The target is all-trans-phytoene synthase from Pseudomonadota, an enzyme of carotenoid biosynthesis. The site is a set of helices and adjoining loops where aromatic and aliphatic side chains lie among acidic ones.

Target sequence: MRNKSELDQAYAFCLNMAKSHYENFPVASILLPKTLRRPIAVIYAFARTADDFADEDNIPAEDRLRLLNFYSQYLLEIADQSYVGNDPIFLALQDTVHRFNLPIQLLEDLLIAFRQDVVKSRYTTFNEVLDYCRFSANPVGRLLLHLQGPPTQQQLQQSDAICTSLQLINFYQDIVQDYTEQNRIYIPQDELAAIGIDEANLIQADTIILAPLLRSLYLRTEQIMSEGLELGSSLSGRLGWEIRAMTLGGLTTLSALIQQPDKALLNRPRLSRRTMIGVILNSAFKTRYKQITDRLLAT

Starting sequence of the 83-residue helical minibinder: MTLYEEIMAANFMFAIYEKFGEFWTEKQKEDLIAELERLERKLLRKFSAGEFTKEEFEHYLTLRRNRKDVERGKRKLRKRLAQ

The predicted pose of the binder on its target:
Amino acid sequence: MRNKSELDQAYAFCLNMAKSHYENFPVASILLPKTLRRPIAVIYAFARTADDFADEDNIPAEDRLRLLNFYSQYLLEIADQSYVGNDPIFLALQDTVHRFNLPIQLLEDLLIAFRQDVVKSRYTTFNEVLDYCRFSANPVGRLLLHLQGPPTQQQLQQSDAICTSLQLINFYQDIVQDYTEQNRIYIPQDELAAIGIDEANLIQADTIILAPLLRSLYLRTEQIMSEGLELGSSLSGRLGWEIRAMTLGGLTTLSALIQQPDKALLNRPRLSRRTMIGVILNSAFKTRYKQITDRLLAT
Amino acid sequence: MTLYEEIMAANFMFAIYEKFGEFWTEKQKEDLIAELERLERKLLRKFSAGEFTKEEFEHYLTLRRNRKDVERGKRKLRKRLAQ
């Protein structure tokens, strides 16, 4: 058995890893319930390490998959509480999984998504994109809910709707960056083909021609998010606030994307710091949150 | 020196960097990065050859994490527009 000092050091390692990342995501550090800061940092550290394996450009894909598969074998030991090594992330993760009774399959689902990232950068249909989100995004929300005790089936479904829609918003606000920097296209290939756009010419395509497709994707994303809007209101305390802030932030970004003119749809919308502060404040109360989300969906 | 001894020495130098790195020159940081990278490549070659032990995988994780930490400390922080 690990002594308390060794376990505290392992958690401190994960917290420090999450802190260096929070420069880009300060909302998570402010709203996060204090009792959840340790376990969320552990999950983040686990996922970040695996994502780094998938992204290692100078390592052949075959070796990146082997690293991910080897990393995956530790999840079996963690679930069985038989891990006896010295890795701080695995030590803290074993304690977290046991303490919060986390389904180990959710962590493995994240690794499934990272393995797909090694070998797949194009998606034939919108359903293939949604299936990817089931592994890349939805387990994060489900893990968060399990940290508060066993979630209801309705809560899991609402969480999936939020996580899927947040992931789709990220995809469709970053089309140019994803293509030019990572050679990834999340626009369904069958839908590009149907409007006569060759993927190789995606960022040179006439945005007037591309616009109906992108707006259809925005509307599908909005419909999915609408299925999860009540989750944050059904939860109390700072976790409910965090979920309302993420949901409202996502919907605000999607609204900005929808309101861009056709010629600017490949641009990332710019949300001011003031707007994001407003998202945090307007999500603080359930009534205000509902008023703002109803307004955004009507416009 | 054995590979294990090189790994322990590099981890020791990183521990010193964690406590006193604000006083290190850019060359000292670059030298630590280069040494961590060298050891990572050695372990990765063993892994590709099928010679990796579980303990060596955990050393690889540690060296890689430490290198990335020194690299962030070497460069000015950049705002990332990841959202």

Every structure and every effect on binding described here is computed, not measured. Each design is compared with the parent sequence, meaning the best one so far. In the starting model, the binder meets the target mainly through its second and third helices.

Q83L leaves predicted stability about the same. This position, at the binder's C terminus, makes no lasting target contact as glutamine or leucine. The modelled pose shifts, but the change is not kept.

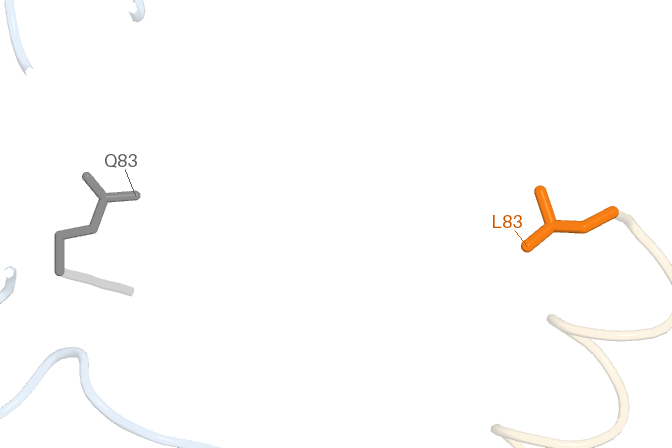
Q83L, with the old binder laid onto the new pose; close-ups show the old side chain in gray, the new in orange and target residues, where near enough, in blue. Each close-up shows one of several predicted models, with close polar atoms joined by dashes; the text goes by what most predictions agree on, which may be fewer bonds.

L81E is also neutral in the calculation. Near the end of the binder's third helix, neither leucine nor glutamate engages the target, which probably explains why adding a charge matters so little.

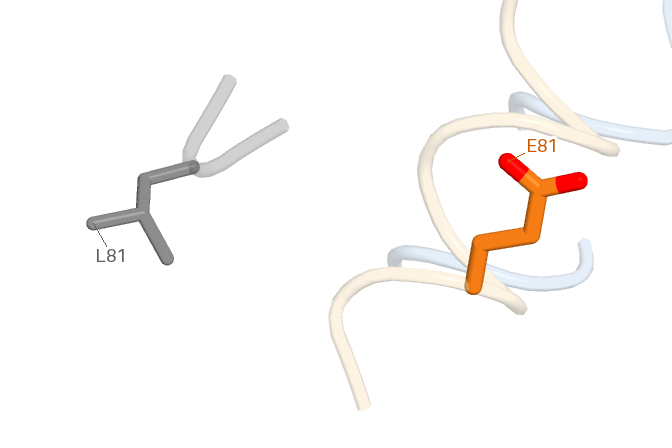
L81E, with the old binder laid onto the new pose and no target residue nearby.

E58D is predicted to destabilize the complex. From the binder's third helix, E58 rests against target Y74 and Y83 and hydrogen-bonds to both, as well as to the backbone of target N86. With aspartate, the binder cannot be placed reliably. The charge is preserved, so a side chain one carbon shorter may simply fail to reach these partners.

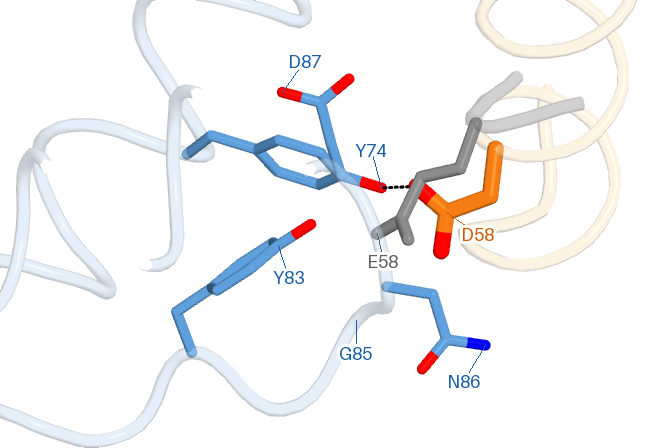
E58D beside target Y74, Y83 and N86.

E58V gives a predicted loss and leaves the binding arrangement uncertain. Valine cannot make the glutamate's side-chain hydrogen bonds, and its branched shape is generally less suited to a helix.

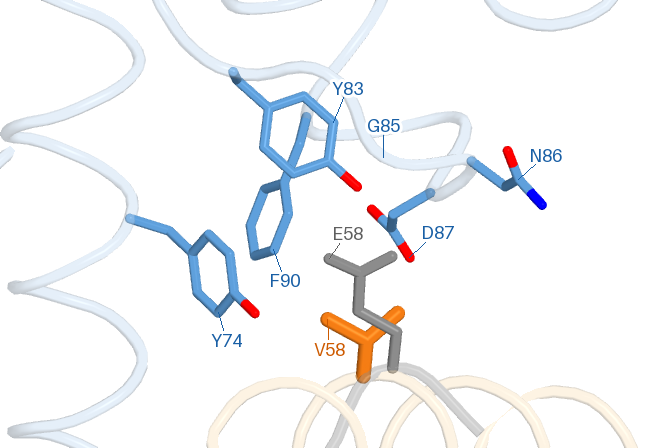
E58V with target Y74, Y83, N86 and F90.

E58L+Q83I is disfavored by the calculation, which finds no dependable pose. The changes are not tested separately, but binder Q83 has no stable contact to lose, so suspicion falls on position 58. Leucine offers similar bulk there without the hydrogen-bond acceptors.

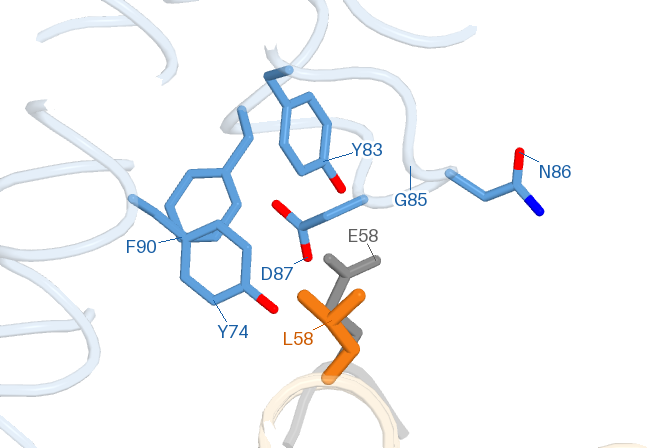
E58L among target Y74, Y83, N86 and F90.

F57Q+A82R brings a large predicted loss and no trustworthy model of the complex. In the parent sequence, F57 on the third helix nestles among target F53, L67, F70, Y71 and Y74, while binder A82 makes no regular contact. Putting a polar amide into that hydrophobic cluster is the likelier cause, although the pair cannot prove it.

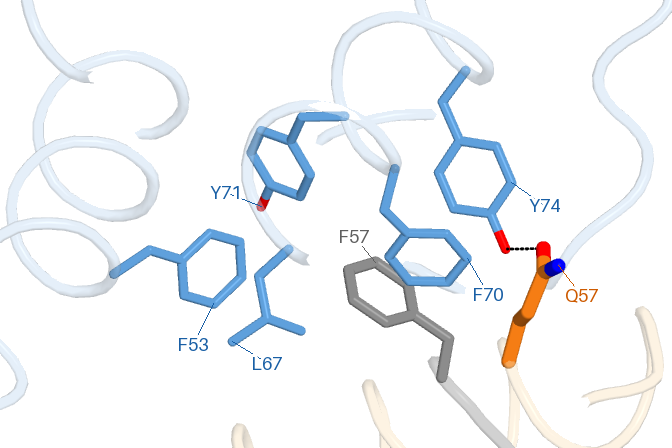
F57Q facing target F53, L67, F70, Y71 and Y74.

L61Y is predicted to destabilize the complex. Binder L61, a helical turn beyond F57, lies against target F53 and F90. The tyrosine variant has no well-defined placement, perhaps because its larger ring and hydroxyl fit poorly against those phenylalanines. The starting sequence remains the parent.

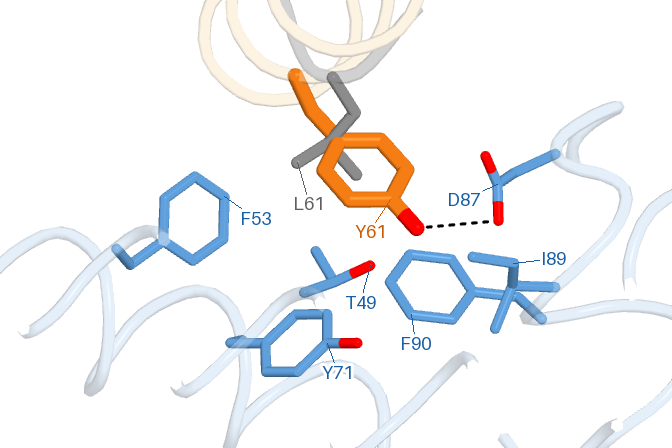
L61Y near target F53, Y71, I89 and F90.

K54G+R72H produces neither a predicted gain nor a loss. K54, early in the binder's third helix, leans on target Y74 and forms a salt bridge with target E77. Glycine gives up both but retains the backbone hydrogen bond to Y74 as the pose shifts. Binder position 72 has no persistent contact before or after. The lysine side chain thus appears dispensable, possibly because salt bridges open to water often contribute little. Neither change is kept.

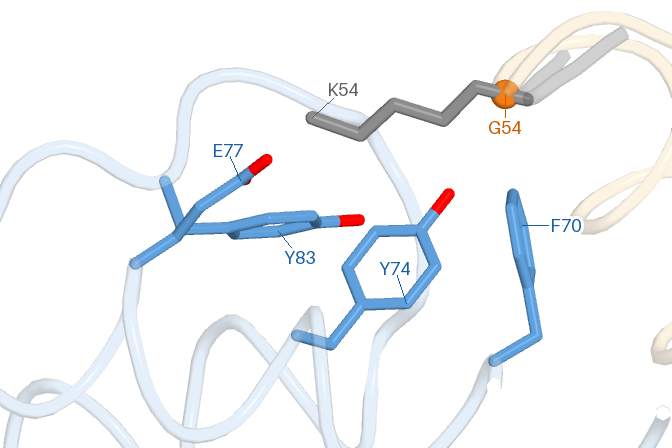
K54G beside target F70, Y74, E77 and Y83.

E58A is disfavored, and its pose is unresolved. Trimming the side chain to a methyl group is unlikely to cause crowding, so the result points to the missing interactions with the target's tyrosines and loop backbone. Together, the variants at binder position 58 suggest that both reach and hydrogen bonding matter.

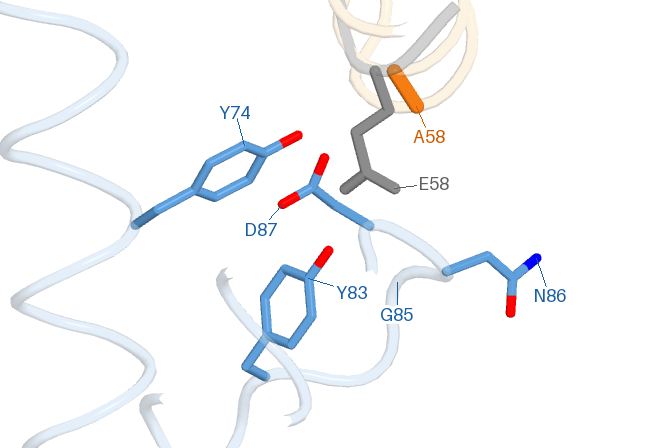
E58A with target Y74, Y83 and N86.

F47L is predicted to stabilize the complex. On the binder's second helix, phenylalanine touches target R66 and L67; leucine keeps these neighbors and adds D63 and F70. Elsewhere, binder F57 now reaches target F90, and binder Y60 reaches target F53. A smaller hydrophobic side chain may let the surfaces settle closer together. This design becomes the parent sequence.

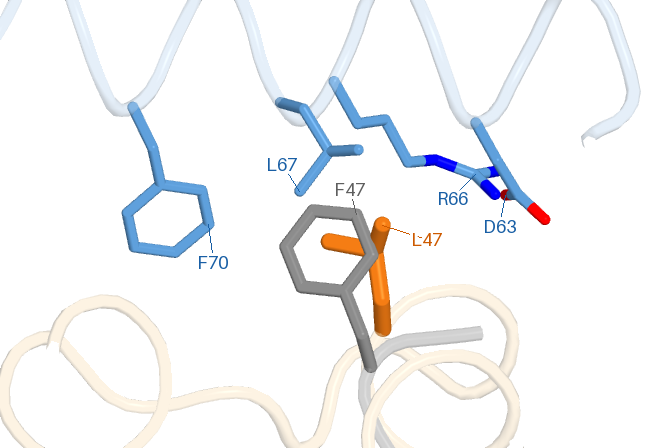
F47L against target D63, R66, L67 and F70.

F52M yields a predicted gain. In the loop between the binder's second and third helices, phenylalanine contacts target L67 and F70, whereas methionine contacts only F70. Binder L61 picks up target Y71, and binder Y60 loses target F53. This exchange does not clearly explain the gain, though flexible methionine may ease the fit of its neighbors. F52M joins F47L in the parent sequence.

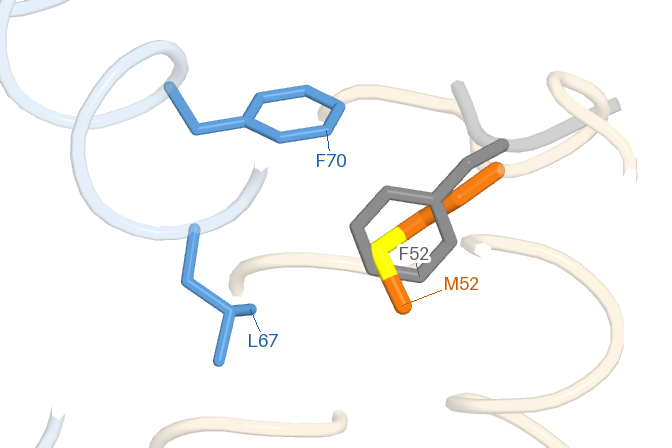
F52M next to target L67 and F70.

Y60T+R65I is strongly disfavored by the calculation, with no credible pose. Both positions are on the binder's third helix: Y60 rests on target L67, while R65 lies along target F13 and I89 and pairs with the charge of D87. Two shorter, beta-branched residues could cost packing, the salt bridge and helix stability, and their effects cannot be separated.

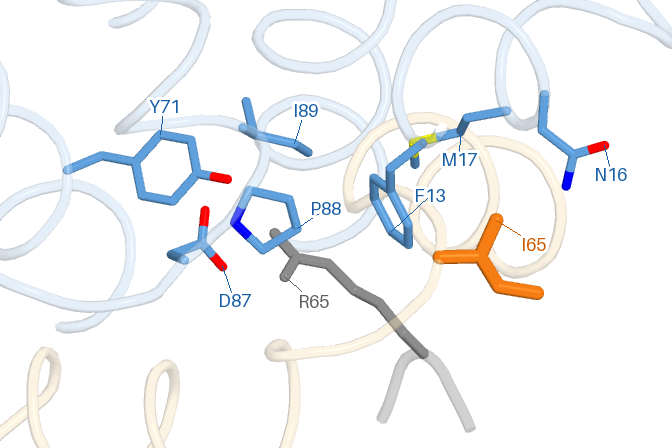
R65I laid onto the earlier design's pose, with target F13, D87, P88 and I89.

R64V makes little predicted difference. R64, on the binder's third helix, touches target D52 and F53, hydrogen-bonds to the D52 backbone and forms a salt bridge with target E56. Valine keeps none of this, and binder L61 also loses target Y71. The contacts do not explain why so much can go at so little cost. The parent sequence keeps arginine.

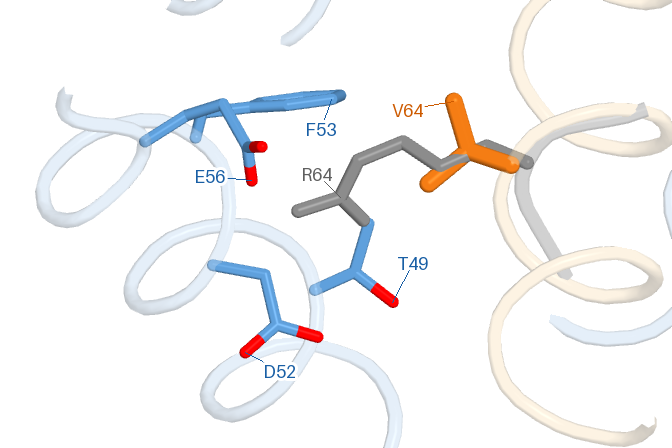
R64V near target T49, D52, F53 and E56.

R65Y is favored by the calculation. The binder's tyrosine preserves contact with target F13 and I89, replaces the salt bridge to D87 with a hydrogen bond, and adds packing against target M17, D87 and P88. A ring tipped with a hydroxyl plausibly suits this largely nonpolar patch with its acidic residue. The change is carried forward.

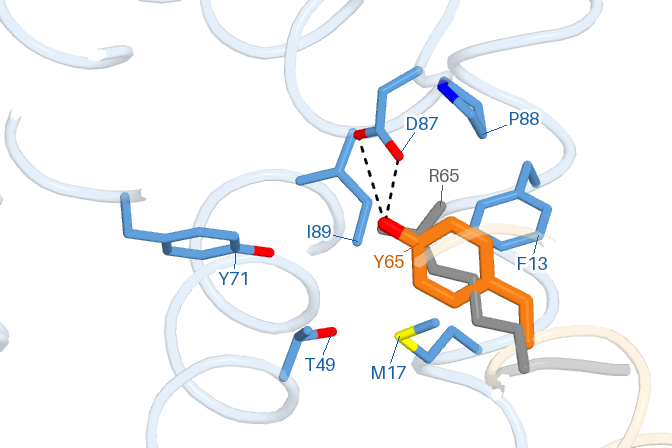
R65Y among target F13, M17, D87, P88 and I89.

R64V+K74L is predicted to destabilize the complex greatly, and the binder's placement becomes unreliable. In this parent sequence, R64 touches target F53 and pairs with target E56, while K74, farther along the same binder helix, has no consistent partner. R64V alone is neutral in the earlier background, so the loss may reflect its combination with K74L, with the newly installed Y65, or with both.

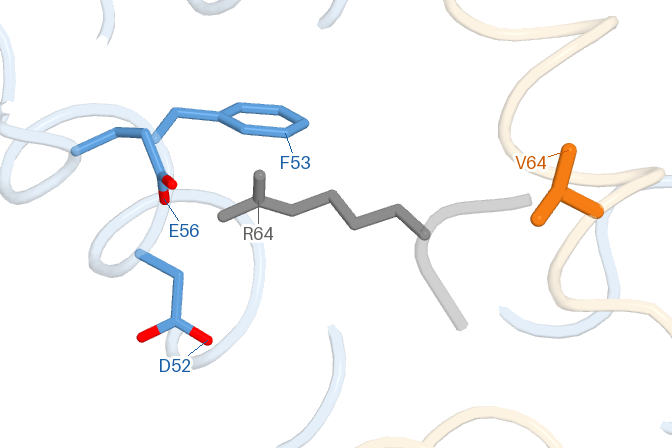
R64V laid onto the earlier design's pose, with target D52, F53 and E56.

F12R+K74L gives a predicted gain and is kept. Neither position 12 on the binder's first helix nor position 74 on its third holds a target contact before or after, so the interface offers no explanation. An effect on the binder's own fold is possible, but neither change can be credited alone. The result does show that K74L is tolerated in this setting, where R64 is intact.

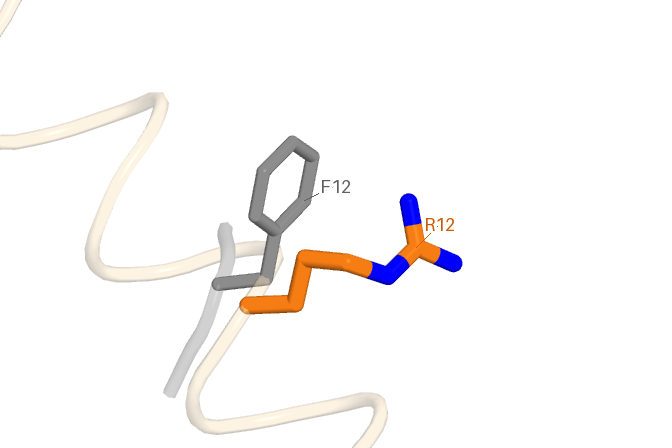
F12R, with no target residue close enough to be drawn.

The best design overall is F12R+F47L+F52M+R65Y+K74L, with a large predicted gain over the start and a confidently modelled interface.

Its sequence: MTLYEEIMAANRMFAIYEKFGEFWTEKQKEDLIAELERLERKLLRKLSAGEMTKEEFEHYLTLRYNRKDVERGLRKLRKRLAQ

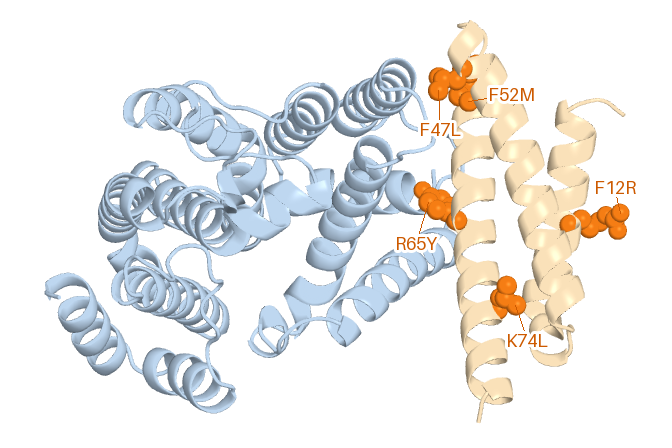
The whole final complex, with the target in pale blue, the binder in pale orange and side chains that differ from the start as orange spheres.

Against this target, the predictions favor a helix that combines hydrophobic packing with well-placed hydrogen bonds. Binder position 57 calls for an aromatic ring in the cluster of target F53, L67, F70, Y71, Y74 and F90, with a compact leucine beside it at 61. Position 58 calls for glutamate, long enough to reach target Y74, Y83 and the backbone of N86 and D87. Around these, the calculation prefers leucine at 47 and methionine at 52 to phenylalanine, and tyrosine to arginine at 65, facing target F13, D87, P88 and I89. Away from the interface, it favors binder R12 and L74 as a pair.

Binder L44, S48 and K68 contact target I59, D63 and D52 respectively, but their importance is untested. The side chains at binder positions 54, 81 and 83 appear tolerant. Y60 and R64 are safest retained, since each is replaced in a pair with a large predicted loss. The predictions argue against shortening E58 or making it nonpolar, against tyrosine at 61 and, on the evidence of paired changes, against a polar residue at 57 or beta-branched residues at 60 and 65 together.